# Shaping a nanobody against the E. coli protein YdeS

The target is YdeS, an uncharacterized fimbrial-like protein from Escherichia coli.

Target sequence: ADSVIKISGRVLDYGCTVSSDSLNFTVDLQKNSARQFPTTGSTSPAVPFQITLSECSKGTTGVRVAFNGIEDAENNTLLKLDEGSNTASGLGIEILDANMRPVKLNDLHAGMQWIPLVPEQNNILPYSARLKSTQKSVNPGLVRASATFTLEFQ

Starting nanobody: AVQLQASGGGFVQPGGSLRLSCAASGFTDSIRLMGWFRQAPGKEREFVSAIFWYIGLAYYADSVKGRFTISRDNSKNTVYLQMNSLRAEDTATYYCAASLGVAVNTEKGYAYWGQGTQVTVSS

Here is the predicted structure of the unmutated complex.
């Protein structure tokens, strides 16, 4: 895998258990070539991932999710690639929500709408990630980034 | 309010195929999931498959994995269930349902239900 995002989770309060598969995982963004990015704002195909919530307490009715990470200097909606000698340039990683809309990084929970949960059942929060160019041309190299998610329960 | 119209059921021999459709109408903007459940005579309604409407992630009961495929056509507000390699135990009334939440495999998570369509698999 030439392009990956590493995702780790953090729970702000008690309500649901985050499944072990969702606490720390890697999303393989697959092989992409520089030719896919002919202009600023070009994107790779989105790769879906999910956060699985299990063992939600009987009183838990909603969740909201914030993603945190280092923002790209040229486009603050994108995760900045990890620094390294072989790192690609002119790209960041975009996280998309279930409606295929960009997730604002480093946002506060208090402004978000609650996602309804069913207590005592598994609940699944779907997302996706893709590469997005920040410059007119892209230099090939490793594409690695990290994000954390934080959960608040209602 | 959301209205769901299921269709495509019928009689088929073992090993055959059917394709079910579920058309959604009304105020559909808040739907997150569309799902299929089934109920055989004398049994509890059970989860078959579901798909997140926009992102397209799909989920299947173990008993149908590899044989059934759920898909959607957002331009027609329609979800499909392609059922291949049908077996006698797939005989049931199939219900489509829509959810505003994220609980994929429990009927408790689905607020809107269509009328069932009968699938009968018999020699």
């Amino acid at each position: 895998a030439d392009s990956v995002i590493k995702i780790s989770g953090r729970v702000l309060d008690y309500g649901c258990t985050v499944s072990s598969d969702s606490l720390n995982f890697t999303v393989d963004l697959q092989k992409n070539s520089a030719r896919q990015f002919p202009t600023t704002g070009s994107t790779s195909p989105a790769v879906p991932f999910q956060i699985t919530l299990s063992e939600c307490s009987k009183g838990t009715t909603g969740v909201r999710v914030a993603f945190n990470g280092i923002e790209d200097a040229e486009n603050n909606t994108l995760l900045k690639l990890d620094e390294g000698s072989n790192t690609a340039s002119g790209l960041g990683i975009e996280i998309l929500d279930a409606n295929m809309r960009p997730v604002k990084l480093n946002d506060l929970h208090a402004g978000m709408q609650w996602i309804p949960l069913v207590p005592e059942q598994n609940n699944i929060l779907p997302y996706s990630a893709r590469l997005k160019s920040t410059q007119k041309s892209v230099n090939p190299g490793l594409v690695r980034a990290s994000a954390t998610f934080t959960l608040e329960f209602q | 309010a959301v209205q769901l119209q299921a269709s495509g059921g019928g009689f088929v021999q073992p090993g055959g195929s059917l394709r079910l459709s579920c058309a959604a109408s009304g105020f559909t903007d808040s739907i997150r999931l569309m799902g299929w459940f089934r109920q055989a005579p004398g049994k509890e309604r059970e989860f078959v498959s579901a798909i997140f409407w926009y992102i397209g992630l799909a989920y299947y009961a173990d008993s149908v994995k590899g044989r059934f495929t759920i898909s959607r056509d957002n331009s027609k507000n329609t979800v499909y269930l392609q059922m291949n390699s049908l077996r006698a135990e797939d005989t049931a009334t199939y219900y489509c349902a829509a959810s505003l939440g994220v609980a994929v495999n429990t009927e408790k998570g689905y607020a809107y239900w269509g009328q069932g369509t009968q699938v009968t698999v018999s020699s």

Residues are numbered sequentially along each chain, without an antibody scheme. The site combines the target's strand residues P48 to Q50 and N123 to S128 with loops around N99 and I115 to Q121. The binder's CDR2 loop lies over target I124 and P126 and reaches N99, while CDR1 touches I115. In CDR3, binder V102 pairs its backbone with that of target I124.

Every structure and every effect on binding described here is computed, not measured. Each round makes several replacements in the template, the best design so far.

## Round 1

With V102->Q, A103->N and G109->M, all in CDR3, the modelled interface deteriorates sharply. In the template, binder V102 nestles against target I115, N123, I124 and L125, while binder A103 rests on target V118. The variant has no reliable pose. Polar amides plausibly suit this greasy patch poorly, though the three effects cannot be separated.

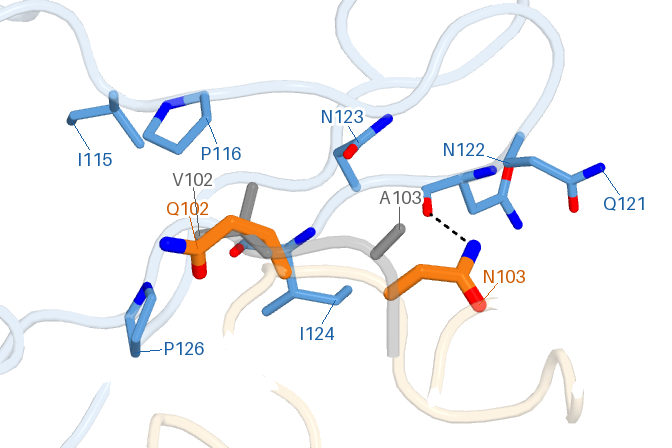
V102->Q and A103->N near target I115, N123 and I124, with old side chains in gray, new ones in orange and target residues in blue. Only one of the repeated predictions is pictured each time, with dashes for its possible hydrogen bonds; the text follows the consensus of the predictions, so the two can differ.

## Round 2

R32->F, Y54->F and G109->A are expected to reduce affinity. The phenylalanines keep their predecessors' partners, target I115 and N99, and the alanine only grazes target V118. Binder D29 gains a backbone hydrogen bond to target N99 and a salt bridge to target R101, while binder Y59 stops packing against target Q50. These mixed changes offer no clear explanation.

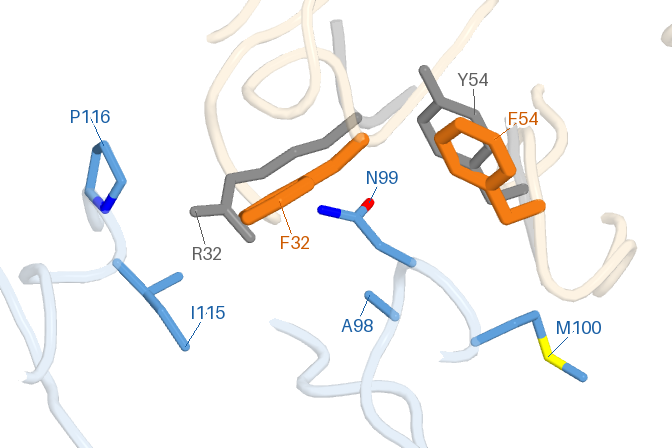
Y54->F and R32->F beside target N99 and I115.

## Round 3

After S30->N, R32->Y and Y54->M, the modelled interface improves, and all three enter the template. Binder Y32 keeps the arginine's contact with target I115 and adds A98, suggesting that a ring fits this nonpolar spot. Binder M54 still meets target N99, and binder N30 has no lasting partner. Binder V102 also gains a backbone hydrogen bond with target P116. No single replacement can claim the gain.

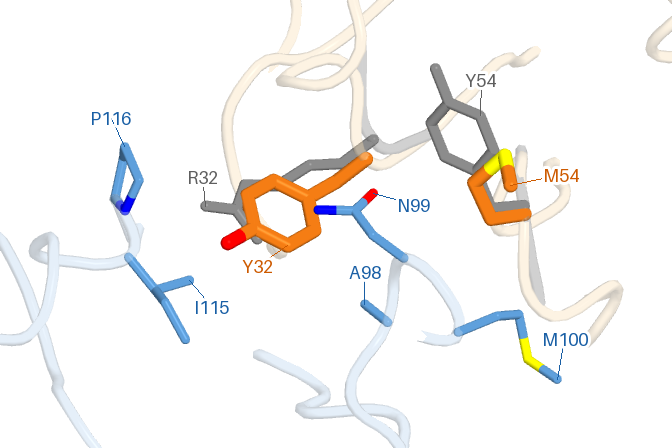
Y54->M and R32->Y with target A98, N99, I115 and P116.

## Round 4

Y32->W, G101->M and A103->V are expected to reduce affinity greatly. The template's Y32 and A103 already sit against the target, and its G101 skims target P116. Every replacement adds bulk, so crowding is a reasonable guess, but the variant's placement is too uncertain to show a clash.

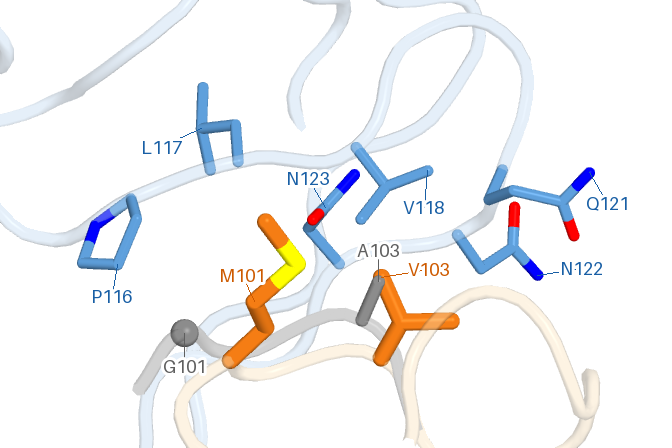
A103->V and G101->M near target P116, L117 and V118.

## Round 5

Pairing I31->N with V102->S makes the modelled interface deteriorate severely, leaving no trustworthy pose. Binder I31 only brushes target N99, whereas binder V102 lies among target I115, I124 and L125. The likelier cause is therefore the serine, which is small and polar and offers those side chains little to pack against.

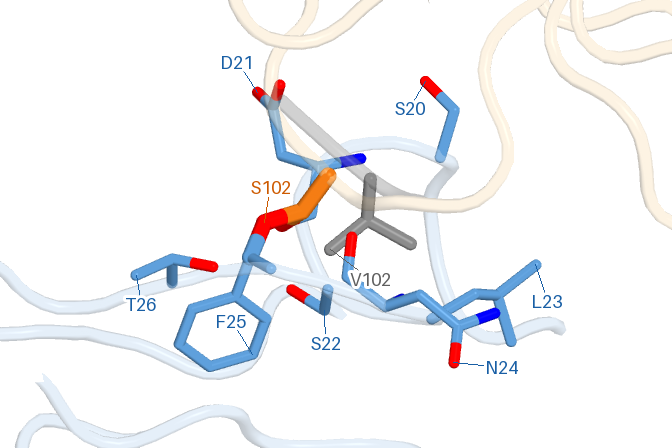
V102->S, with the template overlaid on the variant's pose beside target S20 to T26.

## Round 6

M54->R and A111->D leave predicted affinity about the same, so the template stays. Binder R54 retains the packing against target N99 and adds a hydrogen bond to it, while binder position 111 remains without a steady contact. Other contacts appear, including binder L57 with target P126, yet they bring no clear net benefit.

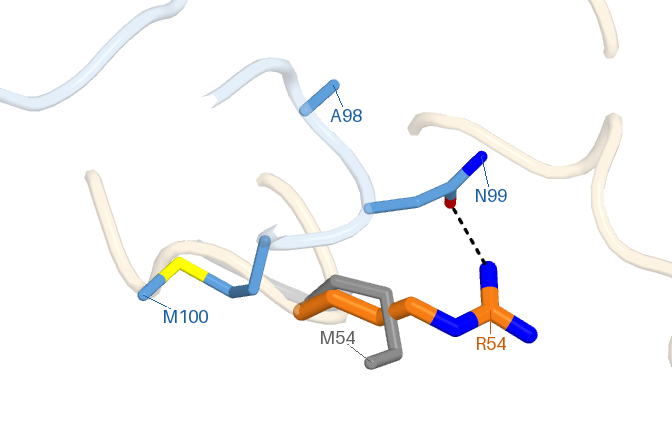
M54->R next to target A98, N99 and M100.

## Round 7

With M54->Y, G101->T and V102->T, the modelled interface deteriorates. Binder Y54 stays on target N99, and binder T101 reaches target P116 and V118. Binder T102 preserves the backbone pairing and hydrogen-bonds to target N123, but of the valine's packing partners it keeps only L125. Threonine has valine's shape with a hydroxyl in place of a methyl, and the lost nonpolar packing may outweigh the new bond.

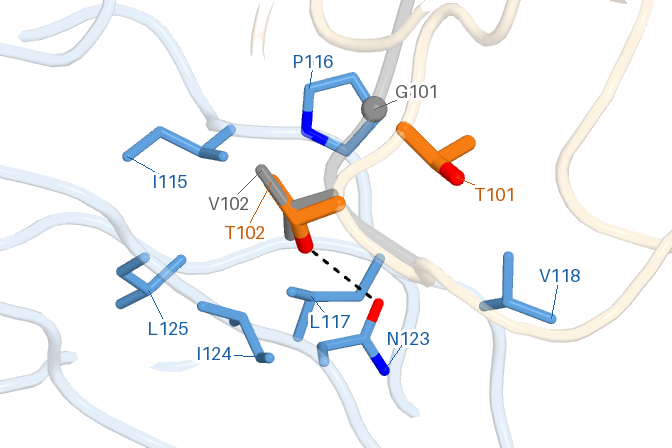
V102->T and G101->T among target P116, V118, N123 and L125.

## Round 8

M54->T together with V102->K is expected to reduce affinity substantially. The template's M54 lies against target N99, and its V102 fills the patch by target I115 and I124. No dependable pose emerges for the variant. A long, charged lysine seems a poor match for the valine's snug site, although the threonine may contribute.

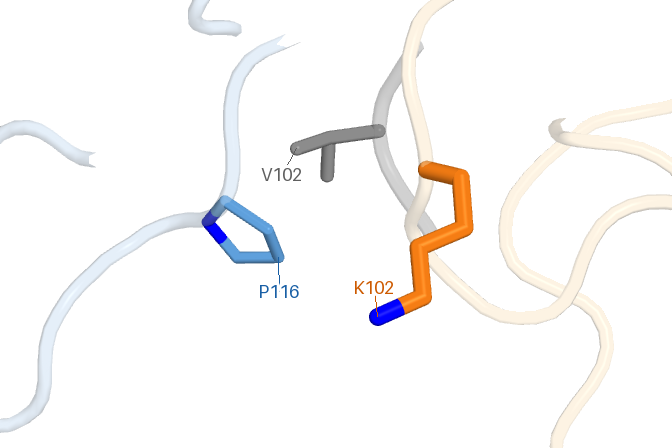
V102->K near target P116, with the template superimposed on the variant's pose.

## Round 9

The replacements are D29->Q, I55->W and V102->N, and the modelled interface deteriorates markedly. In the template, D29 hardly meets the target, but I55 spans target M100, P126, Y127 and S128. Tryptophan may be too large there, and asparagine again puts a polar group in the valine's place. Without a credible pose, either explanation remains possible.

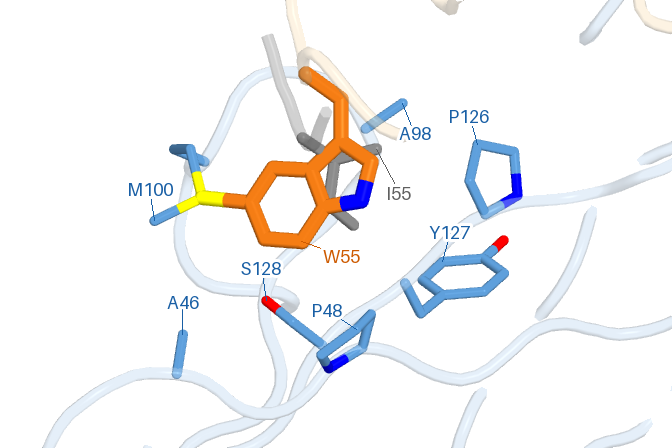
I55->W with target P48, M100 and P126 to S128.

## Round 10

In CDR2, M54->I, L57->I and Y59->N are expected to reduce affinity. Both isoleucines widen their contacts, I54 to target A98 and M100, and I57 to target P126. However, binder Y59 hydrogen-bonds to target Q50 and lies against Q50 and I124, whereas the shorter asparagine scarcely reaches I124. Losing the tyrosine probably costs more than the isoleucines return.

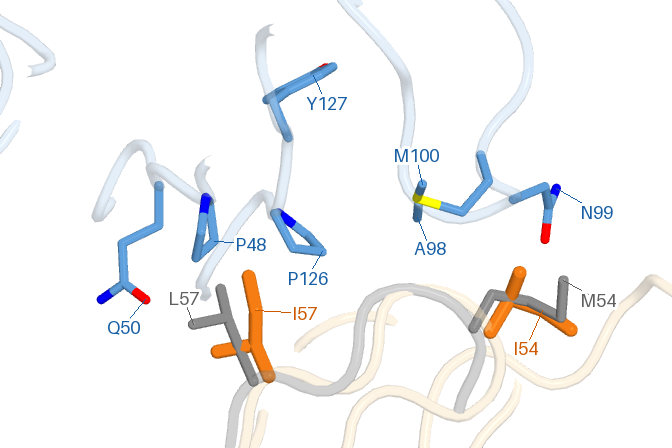
L57->I and M54->I near target P48, A98, M100 and P126.

## Round 11

Under I55->L and G101->P, the modelled interface deteriorates steeply, and the binder cannot be placed with confidence. Leucine is hydrophobic like isoleucine but branches differently, which could spoil the fit against target P126 to S128. Proline restricts the backbone just before binder V102 and could disturb its hydrogen bonds to the target.

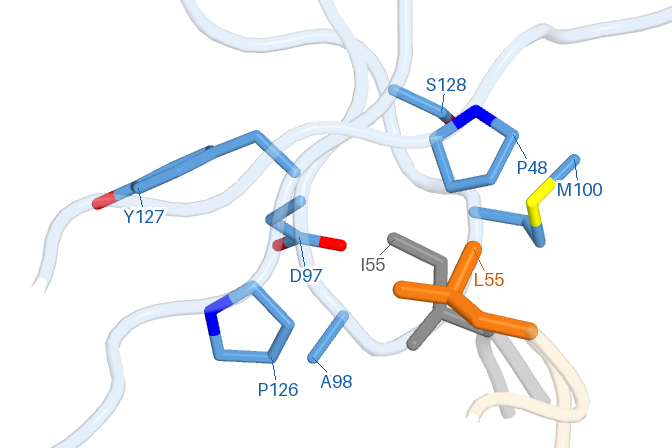
I55->L beside target M100, P126, Y127 and S128.

## Round 12

M34->I and A111->D are expected to enhance affinity, and both are carried forward. Neither position contacts the target steadily, before or after. Elsewhere, binder D29 gains a backbone hydrogen bond to target N99, and binder L57 meets target P126. The effect may be indirect, through loop positioning, but those contacts also appear in round 6 and so do not explain it alone.

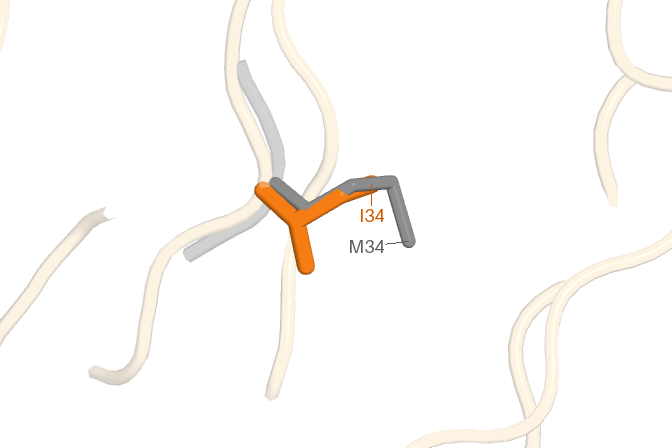
M34->I, with no target residue near enough to draw.

## Round 13

With D29->E and M54->Y, the modelled interface holds roughly level, and the template is kept. Its D29 has a backbone hydrogen bond to target N99 and a salt bridge to target R101, and the longer glutamate keeps neither. Binder N30 picks up a hydrogen bond to target N99, perhaps compensating, while the tyrosine rests on N99 as the methionine does.

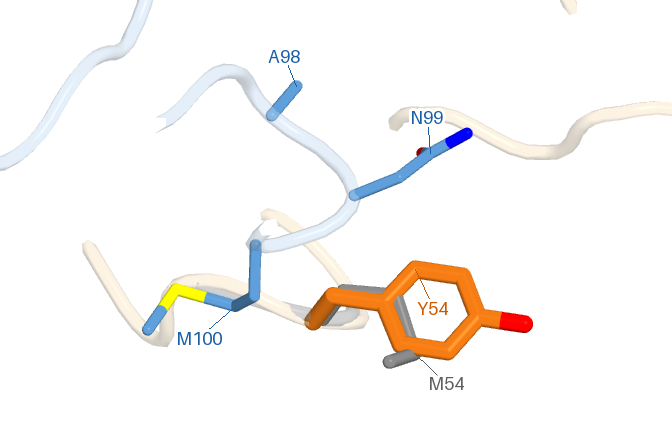
M54->Y alongside target A98, N99 and M100.

## Round 14

F52->M and G109->L are expected to reduce affinity by a wide margin, and the pose becomes uncertain. Binder F52 covers target I124 and P126, and a flexible methionine may not substitute for its flat ring. Binder G109 only skims target V118, but leucine there could alter the shape of CDR3.

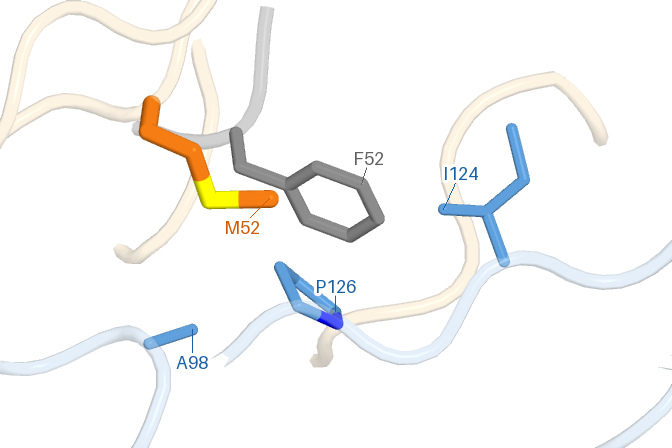
F52->M near target A98, I124 and P126.

## Round 15

D29->P, M54->F and G101->S produce little change in predicted affinity and are not adopted. Proline gives up the aspartate's bonds to target N99 and R101, while phenylalanine maintains the packing against N99. Serine reaches target P116 and L117, which glycine does not engage firmly. The gains and losses may simply cancel.

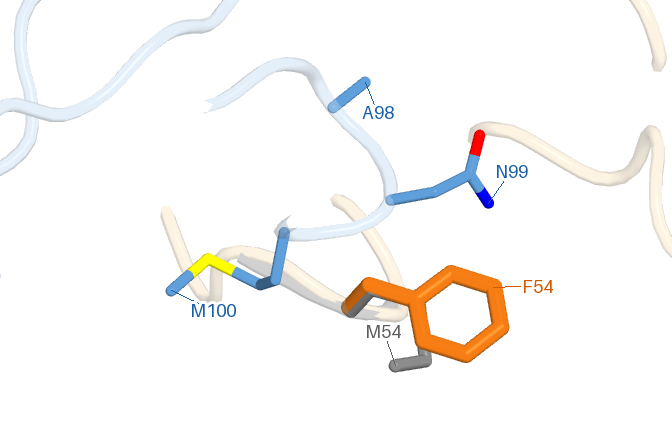
M54->F by target A98, N99 and M100.

## Round 16

When M54->R is combined with G101->T, the modelled interface improves, and both join the template. Arginine keeps the contact with target N99. Threonine lies against target P116, L117 and V118, where glycine offers almost nothing, although binder V102 loses target L125. Since arginine brings no clear gain in round 6, the threonine is the likelier contributor, but it is never tested alone. In round 7, the accompanying loss of binder V102 may have masked its value.

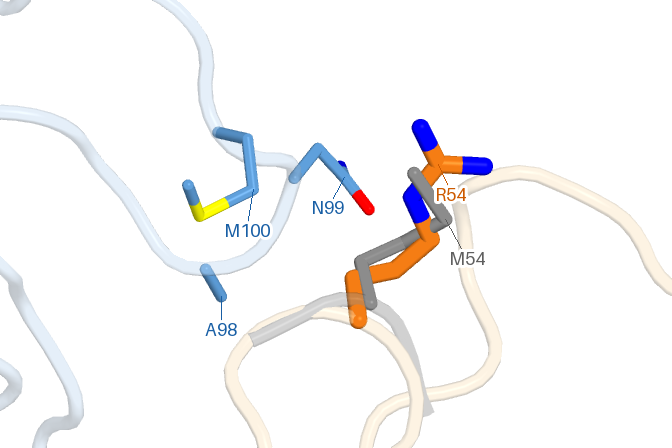
M54->R with target A98, N99 and M100.

## Round 17

R54->F and T101->P are expected to reduce affinity drastically, and no convincing pose remains. Phenylalanine is accommodated beside target N99 in round 15, which points suspicion at the proline. It removes the threonine that covers target P116 to V118 and, as in round 11, may distort the neighbouring binder backbone.

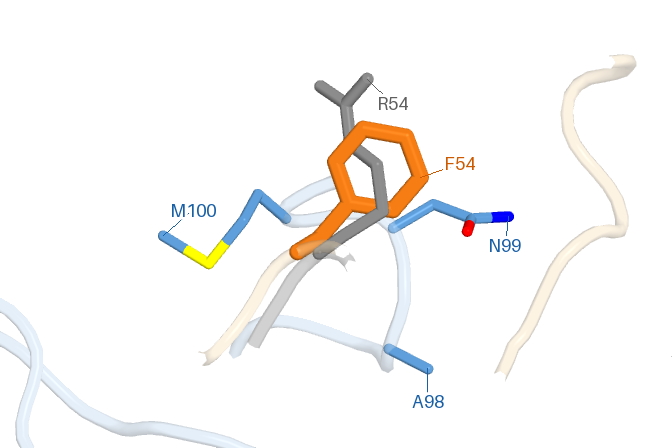
R54->F near target A98, N99 and M100.

## Round 18

Following F52->E and A103->N, the modelled interface deteriorates heavily. The template's F52 sits on target I124 and P126, and its A103 on target V118. Burying a charge and an amide against these nonpolar surfaces is likely to be costly, though the variant's pose is too doubtful to confirm this.

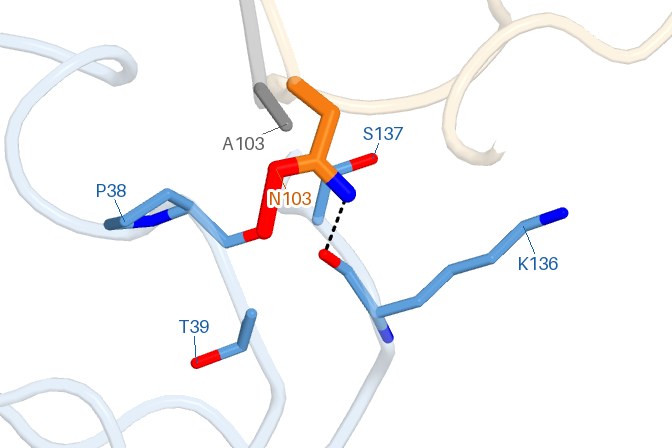
A103->N, with the template overlaid on the variant's pose near target P38, T39, K136 and S137.

## The final design

The best design is the template from round 16, with a modelled interface that is confidently placed and greatly improved over the start. It carries S30->N, R32->Y, M34->I, Y54->R, G101->T and A111->D.

Final nanobody: AVQLQASGGGFVQPGGSLRLSCAASGFTDNIYLIGWFRQAPGKEREFVSAIFWRIGLAYYADSVKGRFTISRDNSKNTVYLQMNSLRAEDTATYYCAASLTVAVNTEKGYDYWGQGTQVTVSS

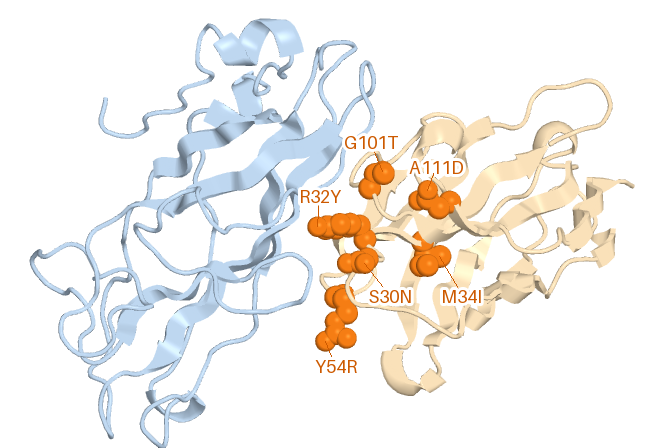
The final complex, with the target in pale blue, the binder in pale orange and side chains that differ from the start as orange spheres.

## What YdeS wants from a binder

The predictions favor a compact hydrophobic side chain at binder position 102. Valine there packs against target I115, L117, N123 and I124 while its backbone bonds to P116 and I124. Every variant with a polar or charged substitute fares worse, threonine least so. On either side, the favored residues are a small threonine at 101, covering target P116 to V118, and alanine at 103.

In CDR2, the models favor aromatic F52 and aliphatic I55 and L57 around target P126, with binder Y59 reaching target Q50. In CDR1, they favor tyrosine at 32 against target A98, I115 and P116. Binder position 54 accepts varied side chains beside target N99, and the polar bonds of binder D29 appear replaceable.

Because the replacements come in groups, individual verdicts remain inferences. Still, the predictions argue against proline at binder position 101, polar substitutes at 52, 102 or 103, shortening Y59, reshaping I55, and adding large side chains at the small residues of CDR3.